# Shaping an antibody against translation initiation factor IF-1

Our target was IF-1 from Actinomycetes, a small protein that helps bacteria start translation.

Target sequence: MAKEGAIEVEGRIIEPLPNAMFRVELDNGHKVLAHISGKMRQHYIRILPEDRVVVELSPYDLTRGRIVYRYK

Starting antibody Fv: VH: EVQLVQSGAEVKKPGESLKISCRGSGYTFKVNLIGWVRQMPGKGLEWMGIINLSDSDARYSPSFQGQVTISADKSINTAYLQWSSLKASDTAMYYCARLSLSYKYLTLSLQYWGQGTLVTVSS VL: DIQMTQSPSSLSASVGDRVTITCRASQSVGNNLNWYQQKPGKTPKLLIYAASSLQSGVPSRFSGSGSGTDFTLTISSLQPEDFATYYCQQMILPMGSSFGQGTKVEIK

The predicted pose of the binder on its target:
């Protein structure tokens, strides 16, 4: 769930991409490119198509972000 | 409520240094983007650049790259605009503004503005 | 750099008139276009975001339209308090944002 006052948004994984990147469709219909966070990588969180995720958008390019959470 | 309070007006001579401030208050924000806007006397608004207070990463409009320094102190939620050597042409009103996100459209705007800091540089 | 060109640079109109201000981008900005009002001696105020969305607290006589490269701000019935300079701004990327040169609206 996105938190108040943050650029955290929800979406679903469309497909994995090279270099630990993913194409994510946000709930508003926009598509962004996101990498998995270091914390999620440390915990070996596996990201698959159609997984629901929280993405923290880059403030310098809103078409790019970081996956910080995966719903079970 | 969100407020941006800028430091007071400055009267300076060419060659002097200056650092003006923009302090945010209201709600705690995880991502806090502050932009700077110049308005020379009788002229329009000019975008100078932006800083993310969370990591102090500043990015500049091409026209202002190398002309000013944008910095921040996250501990007091404050952004700064700084000159090492002022010129008469730096005479202007300087605004800070906090960027707001529209999630529905995934767009950014300047919803919250500081009151402005008038900088006058004259010999 | 995306350049924003406003038209006209200034205009005079009577209270009650319909006022139209246009803004053209040198390349498509989608709906990443904002409108601001600045009254003489005052801080700028956001009127319209995302090309056509009215900011909270802004009178409904203000409206925005357009997408891509051509945008319009309309004041349906000009009021005395609308004497101001109006700016469009594109903000596709924050570091690459730019303003139009402004349109000064004077009341006859």
């Amino acid at each position: 769930m996105a938190k108040e006052g943050a650029i955290e948004v929800e979406g679903r994984i469309i497909e994995p991409l090279p270099n630990a990147m993913f194409r994510v469709e946000l709930d508003n219909g926009h598509k962004v490119l996101a990498h998995i966070s270091g914390k999620m990588r440390q915990h070996y969180i596996r990201i698959l198509p159609e997984d629901r995720v929280v993405v923290e958008l880059s403030p310098y390019d809103l078409t790019r972000g970081r996956i910080v959470y995966r719903y079970k | 409520e969100v407020q941006l309070v800028q430091s007071g007006a400055e009267v300076k001579k060419p060659g002097e240094s200056l650092k003006i401030s923009c302090r945010g208050s209201g709600y705690t924000f995880k991502v806090n983007l502050i932009g700077w806007v110049r308005q020379m006397p009788g002229k329009g608004l000019e975008w100078m650049g932006i800083i993310n207070l969370s990591d102090s990463d500043a990015r500049y409009s091409p026209s202002f790259q190398g002309q000013v320094t944008i910095s921040a102190d996250k501990s007091i939620n404050t952004a700064y605009l700084q000159w090492s050597s002022l010129k008469a042409s730096d005479t202007a009103m300087y605004y800070c503004a906090r960027l707001s996100l529209s999630y529905k459209y995934l767009t950014l705007s300047l919803q919250y503005w500081g009151q402005g800091t008038l900088v006058t540089v004259s010999s | 750099d995306i350049q924003m060109t406003q038209s006209p640079s200034s205009l005079s109109a009577s209270v009650g008139d319909r006022v139209t201000i246009t803004c053209r981008a040198s390349q498509s900005v989608g709906n990443n276009l904002n409108w601001y009002q600045q009254k003489p001696g005052k801080t700028p105020k956001l009127l319209i975001y995302a090309a056509s969305s009215l900011q909270s607290g802004v009178p409904s006589r203000f409206s925005g339209s357009g997408s891509g490269t051509d945008f319009t701000l309309t004041i349906s019935s000009l009021q005395p308090e609308d004497f101001a300079t109006y700016y469009c701004q594109q903000m596709i990327l924050p570091m690459g944002s730019s303003f139009g040169q402004g349109t000064k609206v004077e009341i006859k």

The site combined strand residues, including I7, V9 and H30, with loop residues such as N28, P59, Y60 and L62. Antibody residues always carry VH or VL, unprefixed residues are the target's, and numbering is sequential along each chain. Every structure and outcome here was computed, and none came from an experiment.

Each mutant was built on the current lead and compared with it, beginning with the starting antibody.

## VL L93F

This mutant matched the current lead in predicted binding. In CDR-L3, leucine and phenylalanine both rested against D61, so the ring found no new partner. The leucine stayed.

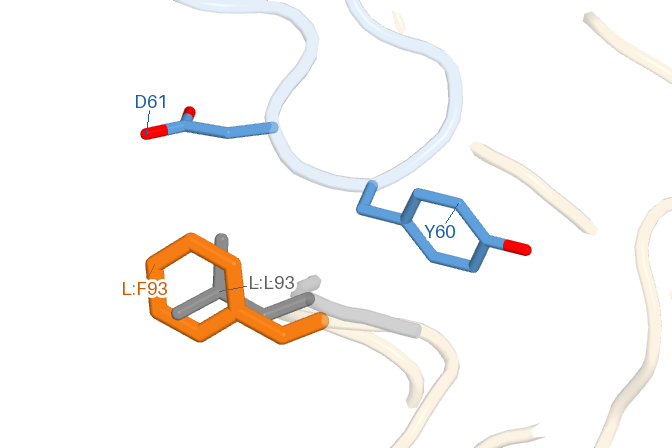
VL L93F near Y60 and D61, with the old side chain gray, the new one orange and target residues blue. These views use one predicted model apiece and draw its polar contacts as dashes; the text counts only contacts that most of the models share.

## VH D55S

This replacement left predicted affinity about the same. The CDR-H2 aspartate only grazed Y60, as did serine, suggesting that the charge contributed little. It was not carried forward.

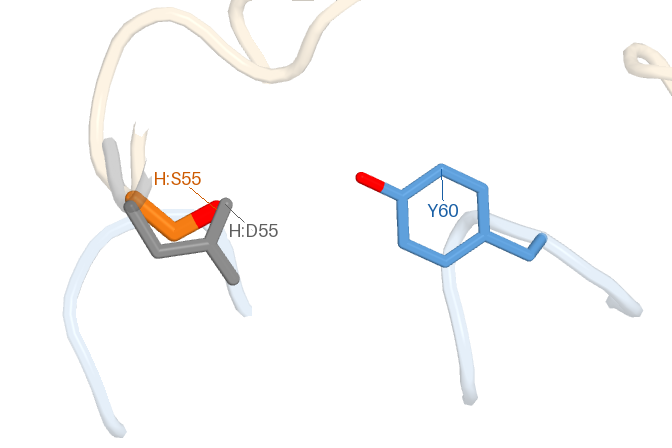
VH D55S beside Y60, with the old antibody laid onto the new pose.

## VH R59I

With isoleucine here, the modelled interface was worse than the current lead's. The CDR-H2 arginine had lain against Y60, and a short, branched side chain may have lacked the reach or flat surface to do likewise. The mutant gave no reliable pose to check that idea, and arginine stayed.

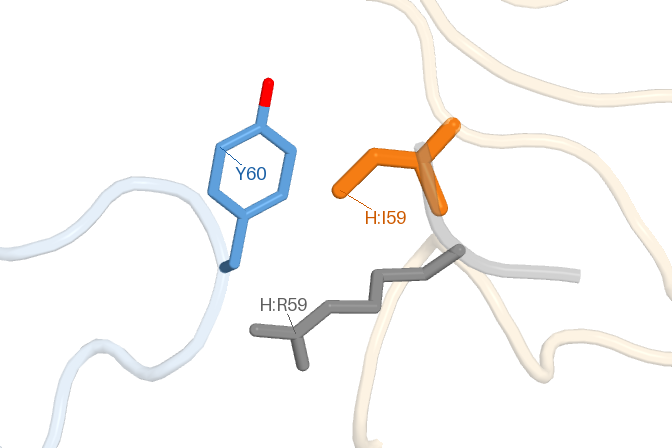
VH R59I beside Y60.

## VH K30R

Predicted binding by this mutant resembled that of the current lead. In CDR-H1, lysine brushed K3, G5 and A6, while arginine brushed K3 and E8. The charge was conserved, the contacts remained marginal, and the lead stood.

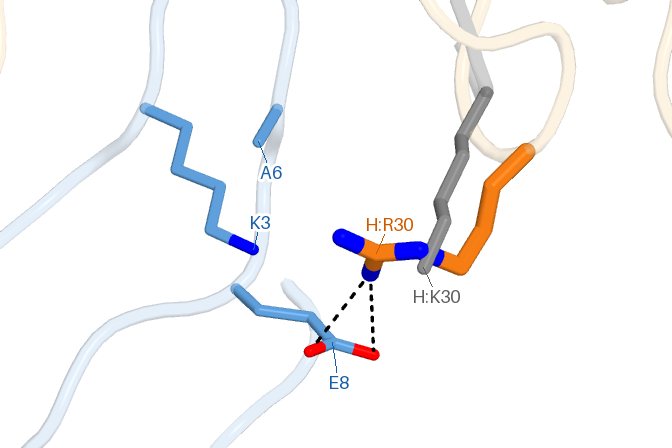
VH K30R with K3, A6 and E8.

## VH K104Y

Here the computed result was parity. The CDR-H3 lysine had skimmed N28 and H30, whereas tyrosine made a backbone hydrogen bond to H30. Elsewhere, VH K30 gained a salt bridge with E8, and VH V31 settled against G5 and A6. The contacts did not explain why these additions brought no benefit. Lysine stayed.

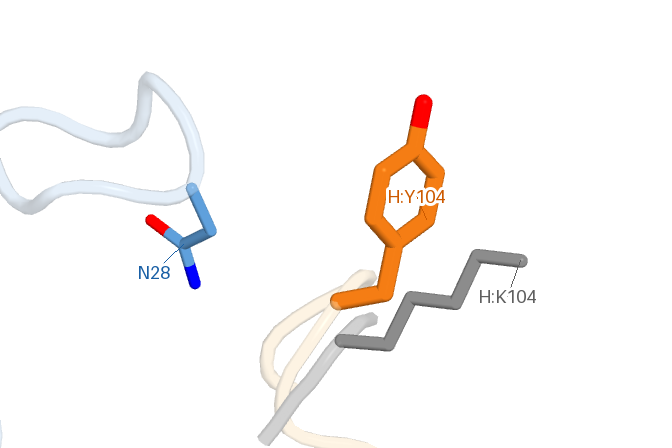
VH K104Y near N28.

## VH L106W and VH L108N

The antibody carrying this pair was predicted to underperform the current lead. In CDR-H3, VH L106 had leaned on H30 and VH L108 on L62, but the mutant could not be placed with confidence. Added bulk at the first position or added polarity at the second might have been responsible. Neither replacement was kept.

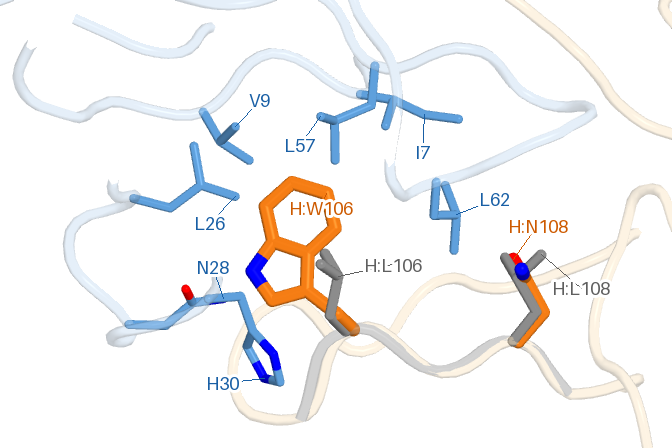
VH L106W and VH L108N laid onto the earlier design's pose, among I7, V9, L26, N28, H30, L57 and L62.

## VH L106T

This replacement lowered predicted affinity and was dropped. Leucine had packed against H30, while the threonine mutant had no dependable pose. Being shorter and more polar, threonine plausibly covered that surface less well.

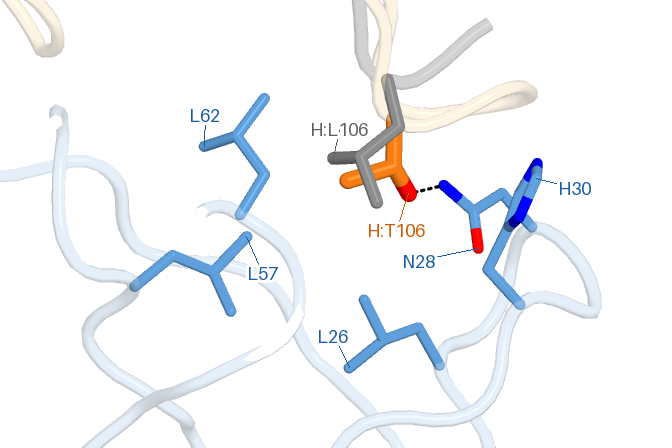
VH L106T with L26, N28, H30, L57 and L62.

## VH L106M

With methionine, the modelled interface was better than the current lead's. Where leucine had engaged H30, methionine reached L26, N28, H30 and L62. Its flexible, unbranched chain probably followed the surface more closely, bringing a nonpolar group to both target leucines. This mutant became the current lead.

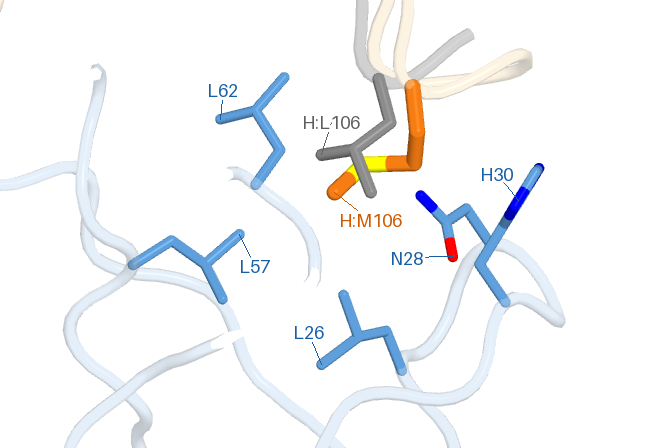
VH L106M with L26, N28, H30, L57 and L62.

## VH R59F and VH Y103F

Predicted binding by this mutant trailed far behind the current lead's. VH R59 had rested on Y60, while VH Y103, in CDR-H3, had packed against V9 and N28 and made a backbone hydrogen bond to N28. No trustworthy pose emerged afterward. Both replacements removed polar groups, but neither was tried alone, so the blame could not be assigned. Both were discarded.

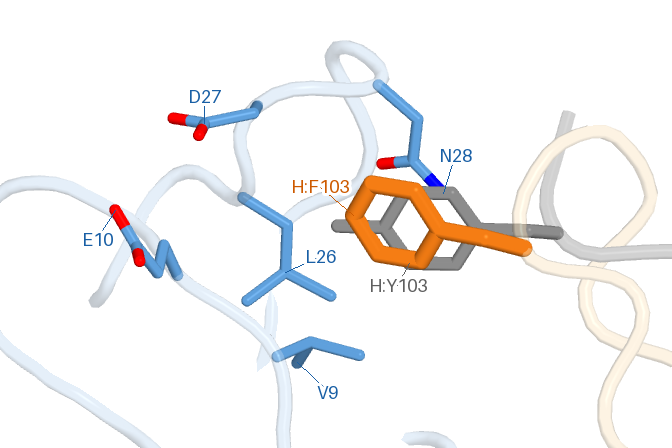
VH Y103F among V9, E10, L26, D27 and N28.

## VH V31R

The computed result was a large loss. This CDR-H1 valine had sat against I7, a small hydrophobic side chain meeting a hydrophobic partner. Arginine may have been too long or too charged for that space, although its pose was too uncertain to tell. Valine stayed.

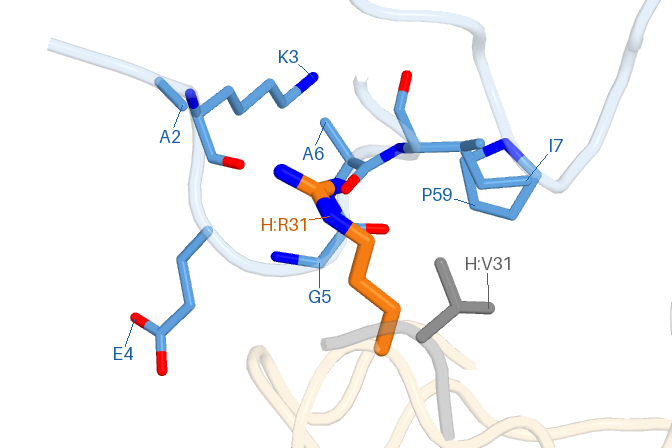
VH V31R laid onto the earlier design's pose, near A2 through I7 and P59.

## VH R59Y

This mutant was predicted to bind about as well as the current lead. Tyrosine lay against Y60 as arginine had, although VH D57 lost its packing and backbone hydrogen bond there. Both side chains offer a flat group and a polar end, which may be what suited this position. The lead was unchanged.

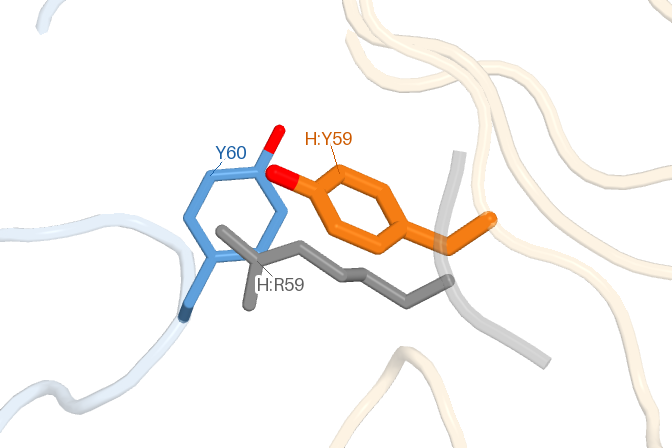
VH R59Y beside Y60.

## VH Y103K

This replacement decreased predicted affinity. Lysine kept the backbone hydrogen bond to N28 and added a bond to the backbone of E8, but gave up tyrosine's packing against V9 and N28. VH K104 also lost a backbone hydrogen bond to H30, and VH M106 slipped off L26. The new bond apparently could not repay those losses, and tyrosine stayed.

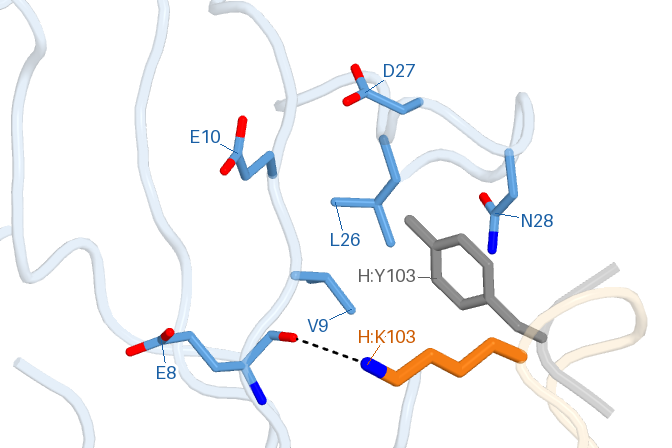
VH Y103K among E8, V9, E10, L26, D27 and N28.

## VH K30T and VH Y103K

Together, these gave a poorer modelled interface. In the current lead, VH K30 formed a salt bridge with E8, whereas threonine merely grazed A6 and I7. VH K103 only skimmed E8, V9 and N28, without tyrosine's packing or backbone bond, and VH M106 lost its hold on L62. Because VH Y103K had been unfavorable alone, the cost of breaking the salt bridge remained unclear. Neither was retained.

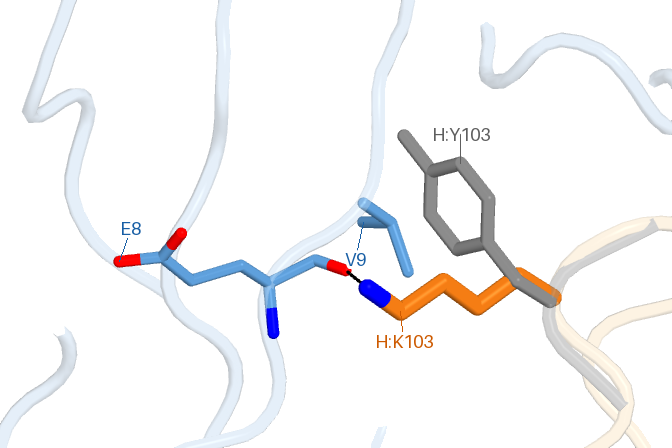
VH Y103K near E8 and V9, with the old antibody laid onto the new pose.

## VH N52L and VH L101F

Predicted binding by this mutant surpassed that of the current lead. In CDR-H2, asparagine had hovered near G5, P59 and Y60, and leucine now packed against G5. In CDR-H3, phenylalanine kept leucine's contact with I7 and extended to L62. VH Y103 also gained hydrogen bonds to the backbones of D27 and N28, while VL M95 lost its packing on Y60.

Broader nonpolar coverage was a plausible cause, though the credit could not be divided. Both replacements entered the current lead.

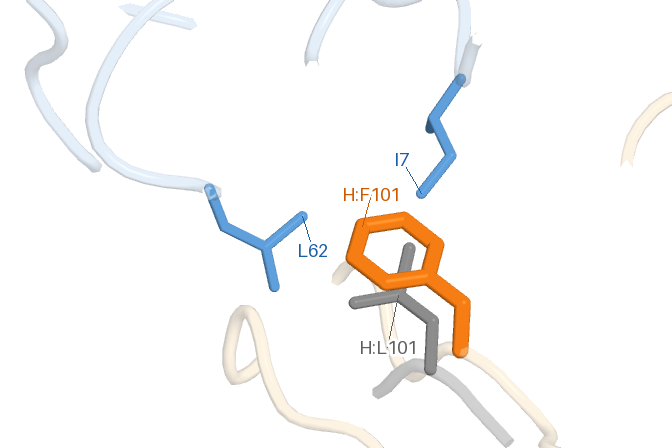
VH L101F with I7 and L62.

## VH L108W

The computed result was a gain. In the current lead, this CDR-H3 leucine only brushed P59 and L62. Tryptophan packed against I7 and P59 and hydrogen-bonded to the backbone of P59, so its indole seemed to supply both missing bulk and a well-placed donor.

VH K30 gained a backbone-to-backbone hydrogen bond with G5. In exchange, VH L33 lost its packing on P59, VH L52 its packing on G5, and VH K104 its backbone bond to H30. The replacement was kept.

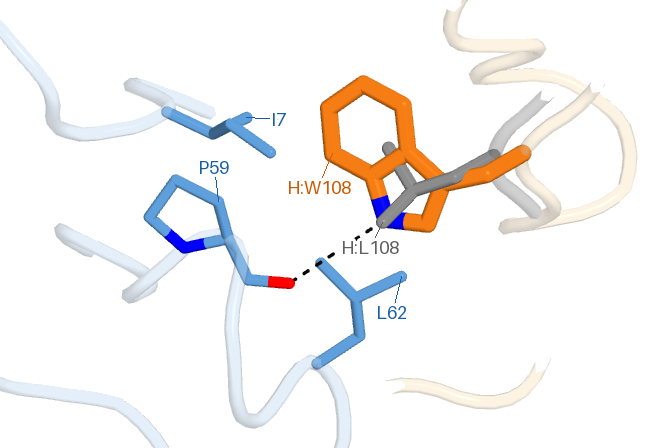
VH L108W with I7, P59 and L62.

## What IF-1 asked of a binder

The best design carried VH N52L, VH L101F, VH L106M and VH L108W. It was predicted to bind far better than the starting antibody, and its interface was modelled with confidence.

Final sequence: VH: EVQLVQSGAEVKKPGESLKISCRGSGYTFKVNLIGWVRQMPGKGLEWMGIILLSDSDARYSPSFQGQVTISADKSINTAYLQWSSLKASDTAMYYCARLSFSYKYMTWSLQYWGQGTLVTVSS VL: DIQMTQSPSSLSASVGDRVTITCRASQSVGNNLNWYQQKPGKTPKLLIYAASSLQSGVPSRFSGSGSGTDFTLTISSLQPEDFATYYCQQMILPMGSSFGQGTKVEIK

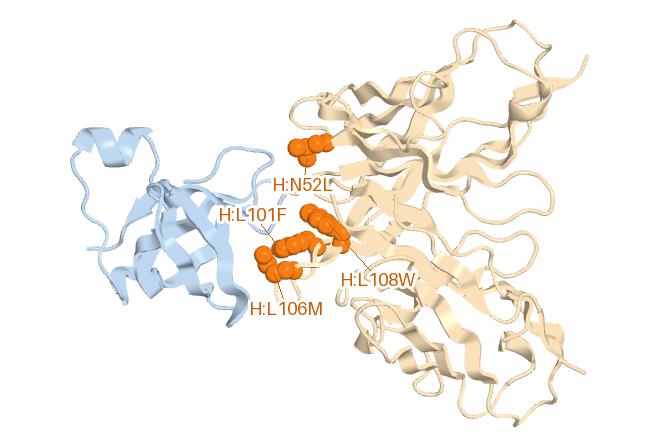
The whole final complex, with IF-1 pale blue, the antibody pale orange and side chains that differ from the start as orange spheres.

The predictions favored a CDR-H3 rich in aromatic and nonpolar side chains: VH F101 over I7 and L62, flexible VH M106 across L26, N28 and H30, and VH W108 against I7 and P59 with a hydrogen bond to the backbone. VH Y103 supplied a ring for V9 and N28 and a hydroxyl for the nearby backbone.

They also favored keeping Y60 surrounded, in the end by VH L33, VH I50, VH L52, VH D57, VH R59, VL L93 and VL P94, with arginine or tyrosine serving at VH 59. Small, nonpolar VH V31 suited G5, A6 and P59.

The choices to avoid, by these predictions, were arginine at VH 31, isoleucine at VH 59, lysine at VH 103 and threonine at VH 106, along with the pairings of VH R59F with VH Y103F and of VH L106W with VH L108N.